# Minibinder variants against CT0805

The target is the nucleoid-associated protein CT0805 from Chlorobaculum tepidum.

Target sequence: MAMPNFGDMMKQLQEAGAKMQDLQKQLEKLVSEGEAGGGMVRAKVNGRQKLLELTIDPEIMDDVDMVQDLVVAAVNKALEASAQLAQSEIQKAAGGMINPADLMKQFGGQG

Starting binder sequence: SRDYDEKRRLLVELLRAARRGASPERIDEIARRLDRAIERLVTRHGMSPEKAAITRGSLLSAAEDLARRN

Predicted structure:
């Protein structure tokens, strides 16, 4: 299917732009959580990878080195979860606007 | 409660041992004590078996978190 007219292509690009704006708003509302140290530290991030909340159990507050290590671990886990959710939402949005399988077959993907 | 306090103290002990690179035998000893403390929470305090299983899983992950932080 190699013959889209210019008007059809421009319409698809405009619709993709509007969907991208909606997607960004949806991603801001997604919340992912990571934890470390058996729940001693928990972190929440949104789908645009902003840190929203950090909870630290008071039992470890007198050990700064442990707190720092667990905070890094919890935040990194929350960011990994956020990236997976964001990718899933992006794929859903792409499937609703553009048929990626047809595009991949059309271009043949070698090299 | 005293049972929850004991679980938290054992978790801190496990985290410190893992951070310092304690032997697998030492880590296992603390983990077994912590497992028994979790079982007391199930039997005496109504912790669900599902929450206990999740708690046990996160303890394994916790030791791994600190070992990777070299």
């Amino acid at each position: 299917m190699a013959m889209p007219n210019f008007g059809d292509m421009m319409k698809q690009l405009q619709e993709a732009g509007a969907k991208m704006q909606d997607l960004q708003k949806q991603l801001e509302k997604l919340v992912s959580e990571g934890e470390a140290g058996g729940g001693m530290v928990r972190a929440k991030v949104n789908g645009r990878q902003k840190l929203l909340e950090l909870t630290i159990d008071p039992e470890i507050m007198d050990d700064v080195d442990m707190v720092q290590d667990l905070v890094v671990a919890a935040v990194n886990k929350a960011l990994e979860a956020s990236a997976q959710l964001a990718q899933s939402e992006i794929q859903k949005a792409a499937g609703g606007m553009i048929n990626p399988a047809d595009l991949m077959k059309q271009f043949g993907g070698q090299g | 409660s005293r049972d929850y306090d004991e679980k938290r103290r054992l978790l801190v002990e496990l985290l410190r041992a893992a951070r310092r690179g304690a032997s697998p035998e030492r880590i296992d000893e603390i983990a077994r004590r912590l497992d028994r403390a979790i079982e007391r929470l199930v039997t005496r305090h109504g912790m669900s078996p599902e929450k206990a299983a999740i708690t046990r899983g996160s303890l394994l992950s916790a030791a791994e978190d600190l070992a990777r932080r070299n």

All structures and binding outcomes here are computed by a model, not measured.

## Binder helices 1 and 3

The first variant combines L15->I and R19->E in binder helix 1 with S58->A and D65->A in helix 3. Predicted affinity falls. Neither this variant nor the starting design can be placed reliably on the target, so contacts cannot explain the result. The starting design remains the running best.

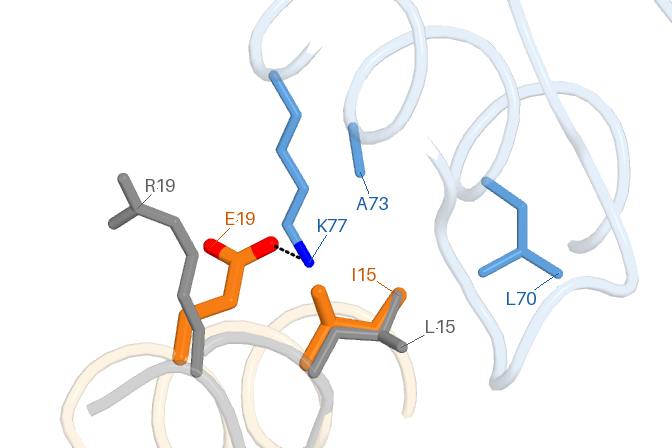
R19->E and L15->I near target L70, A73 and K77, with the old binder laid onto the new pose; old side chains are gray, new ones orange and target residues blue. In every panel, a dashed line is a polar contact in that particular model; only those that persist from model to model count as bonds in the text.

With L11->I in helix 1 and I54->L in helix 3, predicted affinity rises sharply, and both replacements are carried forward. The binder now adopts a defined pose, with I11 against target G38 and M40, and L54 against target E35. Both replacements change branching while preserving size and hydrophobicity, which suggests a better steric fit around the target's G37–G39 glycine loop. Neither can be credited alone.

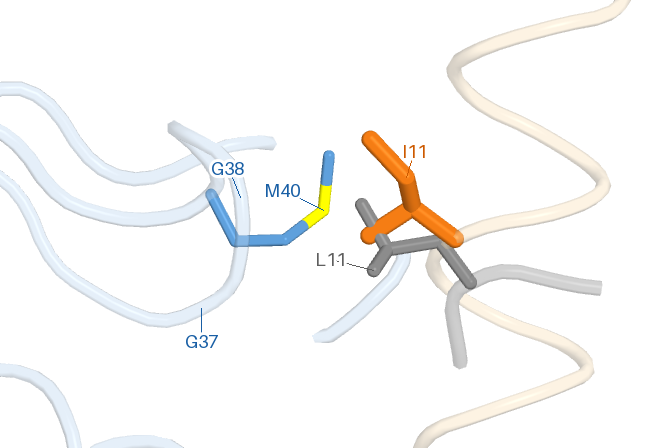
L11->I beside target G37, G38 and M40.

R8->W, in helix 1, causes a large fall in predicted affinity. In the running best, R8 lies against target M40 and forms a salt bridge with target D57. Tryptophan offers a broad hydrophobic face but no charge, and the variant has no dependable pose. The missing ion pair, the rigid ring or both may be responsible.

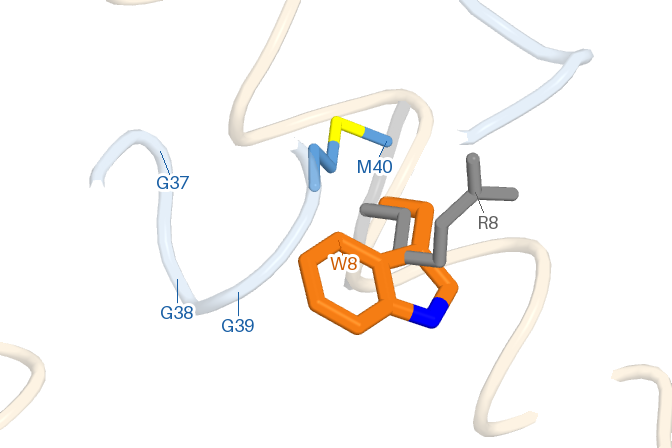
R8->W near target G37, G38, G39 and M40, with the old binder laid onto the new pose.

Predicted affinity falls steeply with A62->G in helix 3. The alanine only grazes target G37 and L70, yet the pose becomes uncertain without it. Glycine can destabilize a helix, but such light contacts do not themselves explain so large a loss.

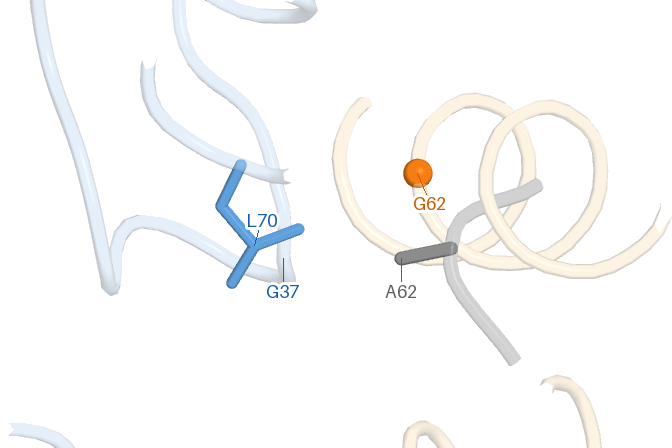
A62->G beside target G37 and L70.

The next variant carries R8->L in helix 1, and predicted affinity drops far below that of the running best. The binder again lacks a reliable placement. Leucine could in principle rest against target M40, but it cannot pair with target D57. Since two quite different hydrophobic side chains fare alike, the charge and reach of R8 probably matter.

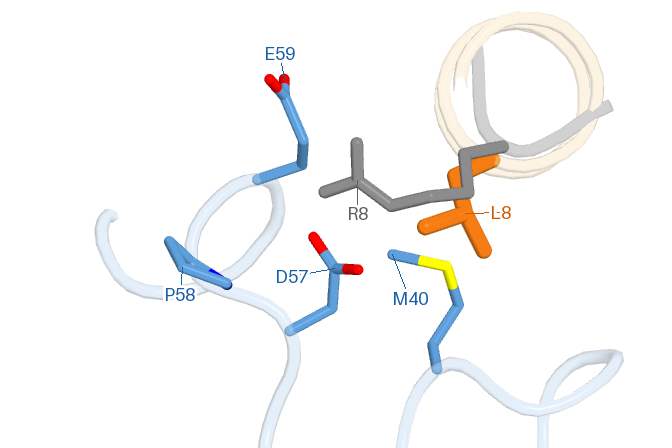
R8->L beside target M40, D57, P58 and E59.

## Along the target's acidic loop and helix

R19->K, in helix 1, raises predicted affinity and joins the running best. Lysine keeps the salt bridge that arginine makes with target D63 and also settles against that residue. In helix 3, binder R69 gains close contact with target D69. The smaller charged group may let the binder sit more snugly along this acidic surface.

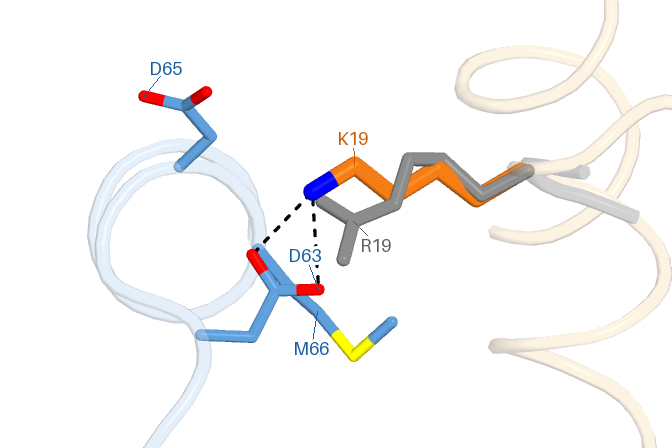
R19->K beside target D63, D65 and M66.

Pairing D65->S with R69->K in helix 3 leaves predicted affinity essentially unchanged, and the pair is not kept. Binder position 65 has no lasting target contact in either form, while lysine reproduces arginine's packing and salt bridge with target D69. Elsewhere, binder R8 gains a salt bridge to target E59 and binder L66 meets target D69, but binder V12 leaves target M40.

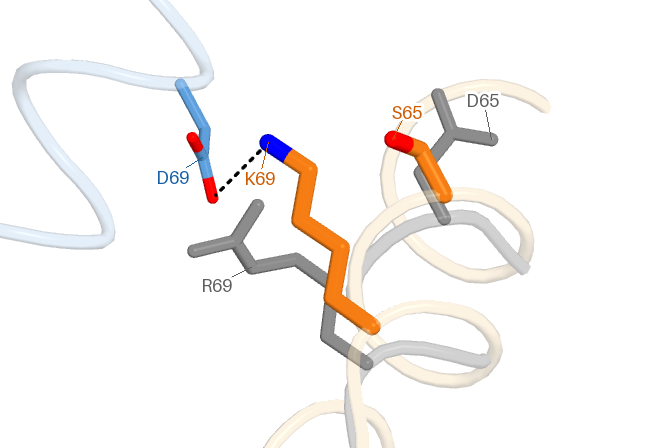
Binder replacements R69->K and D65->S, with target D69.

Another variant joins E13->Q in helix 1 with L59->A, A62->G and R69->K in helix 3. Predicted affinity rises slightly, and all four enter the running best. Binder position 13 stays out of steady contact. Where L59 rests against target G37, A59 only brushes G37 and G38, and G62 retains just a faint contact with target L70. K69 preserves the salt bridge to target D69, which binder L66 now also contacts.

Thus A62->G, very costly alone, is tolerated in this setting. Smaller side chains at binder positions 59 and 62 might together let the helix settle differently, but the contacts do not establish this, and the gain belongs to the set.

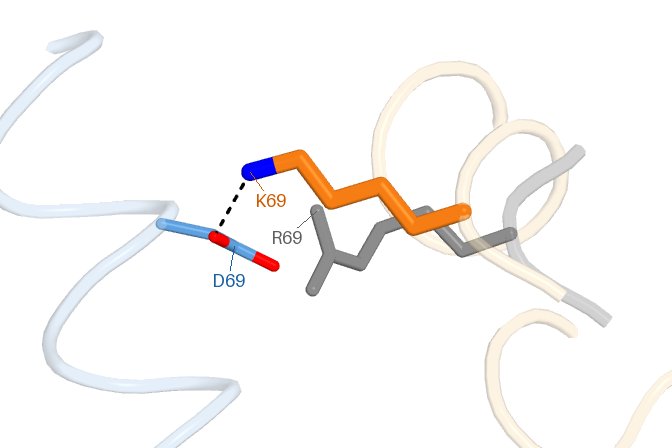
R69->K beside target D69.

When L15->H, R16->N and K19->Y in helix 1 accompany S58->K in helix 3, predicted affinity falls sharply. No trustworthy pose remains. In the running best, L15 lies against target G37 and M66, R16 bonds to the target E59 backbone and pairs with target D62, and K19 pairs with target D63. Binder S58 hydrogen-bonds to target E35 and the glycine loop backbone. The variant makes a hydrophobic position polar, removes positive charges facing acids and puts a long side chain in a close-fitting site. Any of these could contribute.

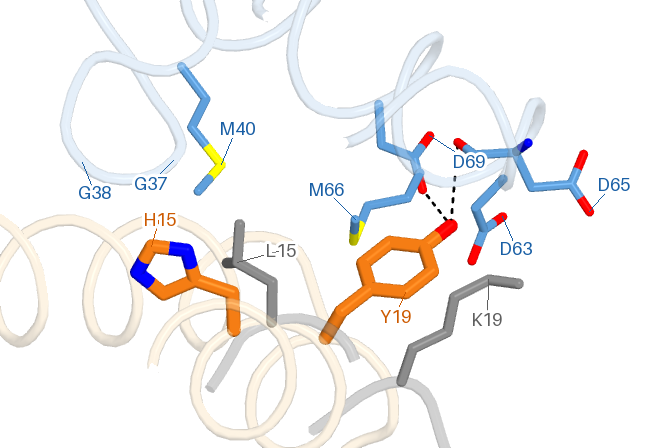
K19->Y and L15->H, with target G37, G38, M40, D63, D65, M66 and D69.

S61->E, in helix 3, makes no appreciable difference to predicted affinity and is not retained. Serine scarcely reaches target K77, whereas glutamate forms a salt bridge with it, and binder R8 gains contact with target M40. The new ion pair may only repay the cost of stripping water from its charges and ordering its flexible side chains.

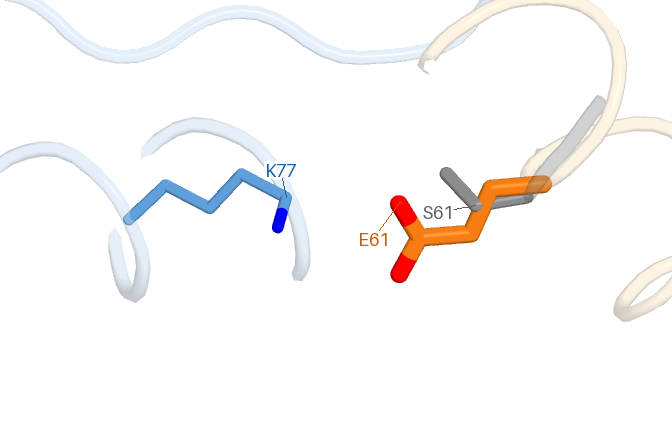
S61->E beside target K77.

## Around the target's glycine loop

Predicted affinity falls with K7->F and L15->I, both in helix 1. K7 has no steady partner, and phenylalanine only skims target G38. I15 keeps the contact with target M66 but trades target G37 for L70. Neighboring contacts shift as well: binder I11 moves from target G38 to G37, and binder R8 and V12 meet target M40 and M66, respectively. Binder R16 loses its bonds to target E59 and D62, which may outweigh the added packing, although neither replacement is isolated.

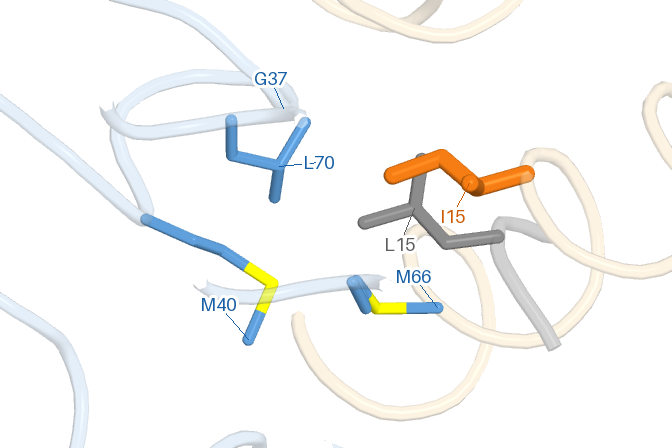
L15->I among target G37, M40, M66 and L70.

With S58->T and K69->A in helix 3, predicted affinity holds level and the running best stands. Threonine retains a hydroxyl and reproduces serine's contacts with target E35, A36, G37 and G38. Alanine gives up the salt bridge to target D69, while binder R8 gains contact with target E59. That bridge appears dispensable, unless the other changes mask its loss.

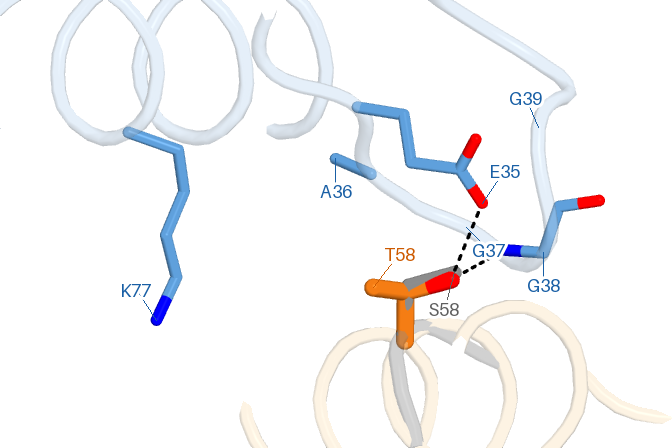
S58->T with target E35, A36, G37, G38, G39 and K77.

The combination of L15->M, R16->E and K19->V in helix 1 with S58->L in helix 3 lowers predicted affinity greatly. The binder can no longer be positioned with confidence. Glutamate puts a negative charge where R16 meets target E59 and D62, valine cannot form the salt bridge to target D63, and leucine offers the loop no hydroxyl. These are plausible causes, but they cannot be separated from each other or from methionine's fit against target G37 and M66.

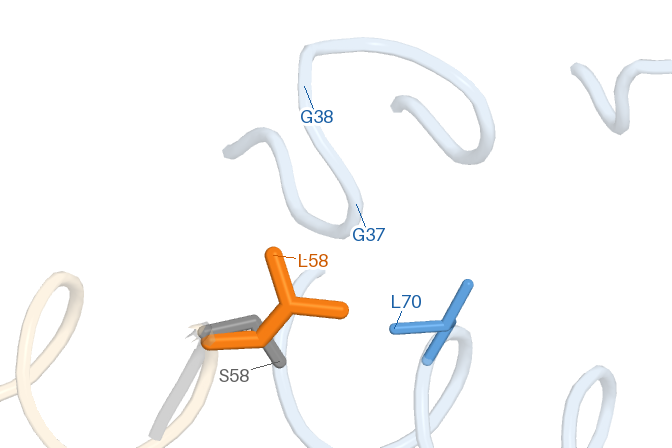
S58->L near target G37, G38 and L70, with the old binder laid onto the new pose.

I11->A in helix 1, together with K69->R in helix 3, leaves predicted affinity about the same, so neither is adopted. Alanine reduces isoleucine's packing against target G38 and M40 to glancing contact, while arginine pairs with target D65 as well as D69. Among other shifts, binder K7 bonds to the target G38 backbone, binder R16 moves its salt bridge from target D62 to E59, and binder L54 and L66 lose contact with target E35 and D69, respectively. Gains and losses may cancel.

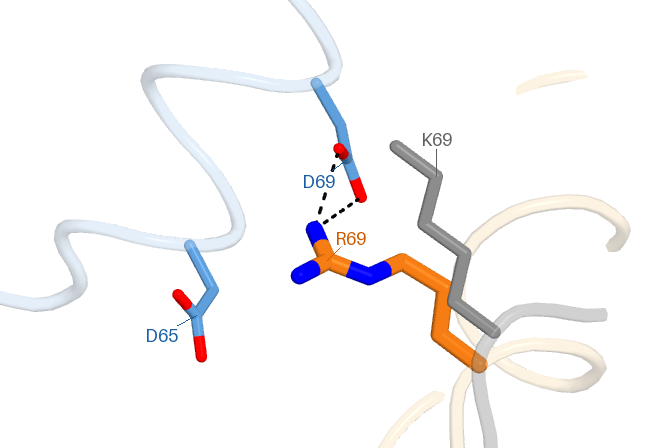
K69->R beside target D65 and D69.

S58->A, alone in helix 3, brings a large fall in predicted affinity. Removing the hydroxyl eliminates the side-chain hydrogen bonds to target E35 and the G38 backbone. The residue also leaves target E35 and A36 to lie against G38, and its backbone hydrogen bond moves from target G37 to G38. Binder I11, R16 and K19 lose contacts, although R8 and L15 gain some. Given the tolerance for threonine, a small hydroxyl-bearing side chain probably holds the binder in register with the loop.

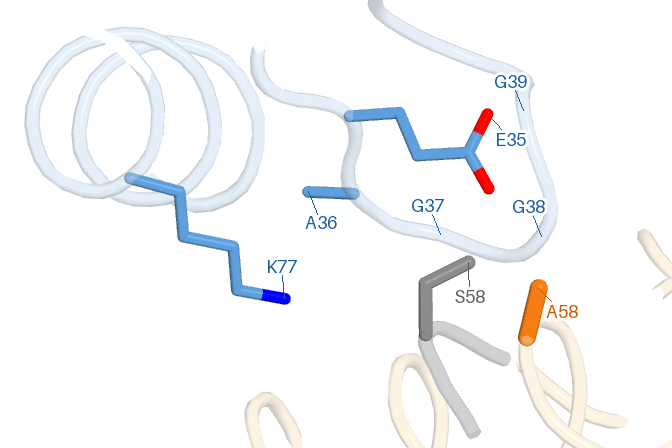
S58->A with target E35, A36, G37, G38, G39 and K77.

For A37->V in helix 2 with T55->V in helix 3, predicted affinity falls. Binder position 37 has no persistent target contact in either form, and V55 rests against target G38 as threonine does. The losses occur elsewhere: binder S58 parts from target E35, and binder R16 loses its salt bridge to target D62, despite new packing by binder R8 and L15. Either replacement may shift the helices enough to disturb these polar contacts.

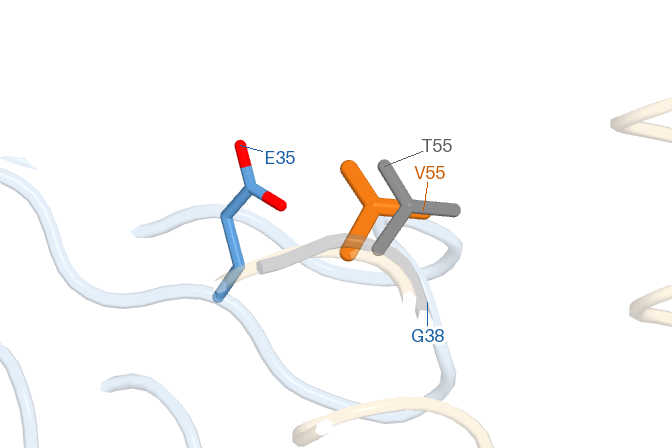
T55->V beside target E35 and G38.

A variant with E29->D in helix 2 and K51->Q, S58->T and L60->V in helix 3 roughly matches the running best in predicted affinity and is set aside. Binder positions 29 and 60 make no steady target contact before or after. Glutamine forfeits the K51 salt bridge to target E35, but T58 preserves serine's bonds and adds a backbone hydrogen bond with target G38. Binder R8 gains packing against target M40, while binder K19 loses its packing against target D63. Threonine again appears compatible with the loop.

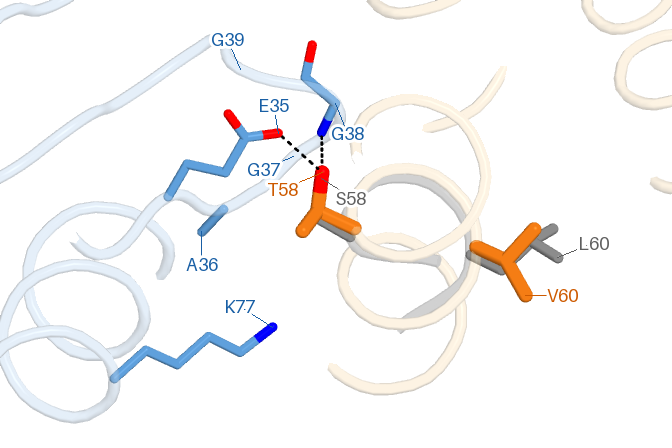
S58->T and L60->V, with target E35, A36, G37, G38, G39 and K77.

## The interface as a whole

The best design overall carries L11->I, E13->Q, R19->K, I54->L, L59->A, A62->G and R69->K. Its predicted affinity is far above that of the starting design, and its interface is modelled with moderate confidence.

Final binder sequence: SRDYDEKRRLIVQLLRAAKRGASPERIDEIARRLDRAIERLVTRHGMSPEKAALTRGSALSGAEDLARKN

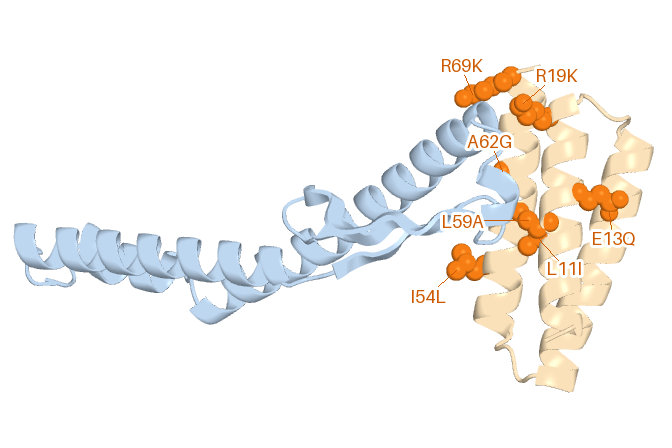
The final complex, with the target in pale blue, the binder in pale orange and side chains that differ from the start as orange spheres.

The predictions favor a small hydroxyl-bearing residue, serine or threonine, at binder position 58, where it bonds to target E35 and the glycine loop backbone. They also favor positive charges along helix 1, with R8, R16 and K19 facing target D57, D62 and D63, respectively. Single replacements support arginine over leucine or tryptophan at position 8 and lysine over arginine at 19, whereas the evidence for R16 comes only from combinations.

Binder I11, V12, L15, L54 and T55 supply close packing around the loop and target E35, M40 and M66, and binder L66 extends it to target D69. I11 and L54 are favored as a pair, although alanine at 11 is tolerated alongside arginine at 69. Salt bridges from binder positions 51, 61 and 69 appear less important.

The predictions disfavor hydrophobic residues at binder position 8, loss of the hydroxyl at 58, and combinations that remove or reverse the charges at 16 and 19. Both variants with isoleucine at 15 lose predicted affinity, as does the one with valines at 37 and 55. Glycine at 62 depends on context and is supported only with the accompanying replacements of the final design.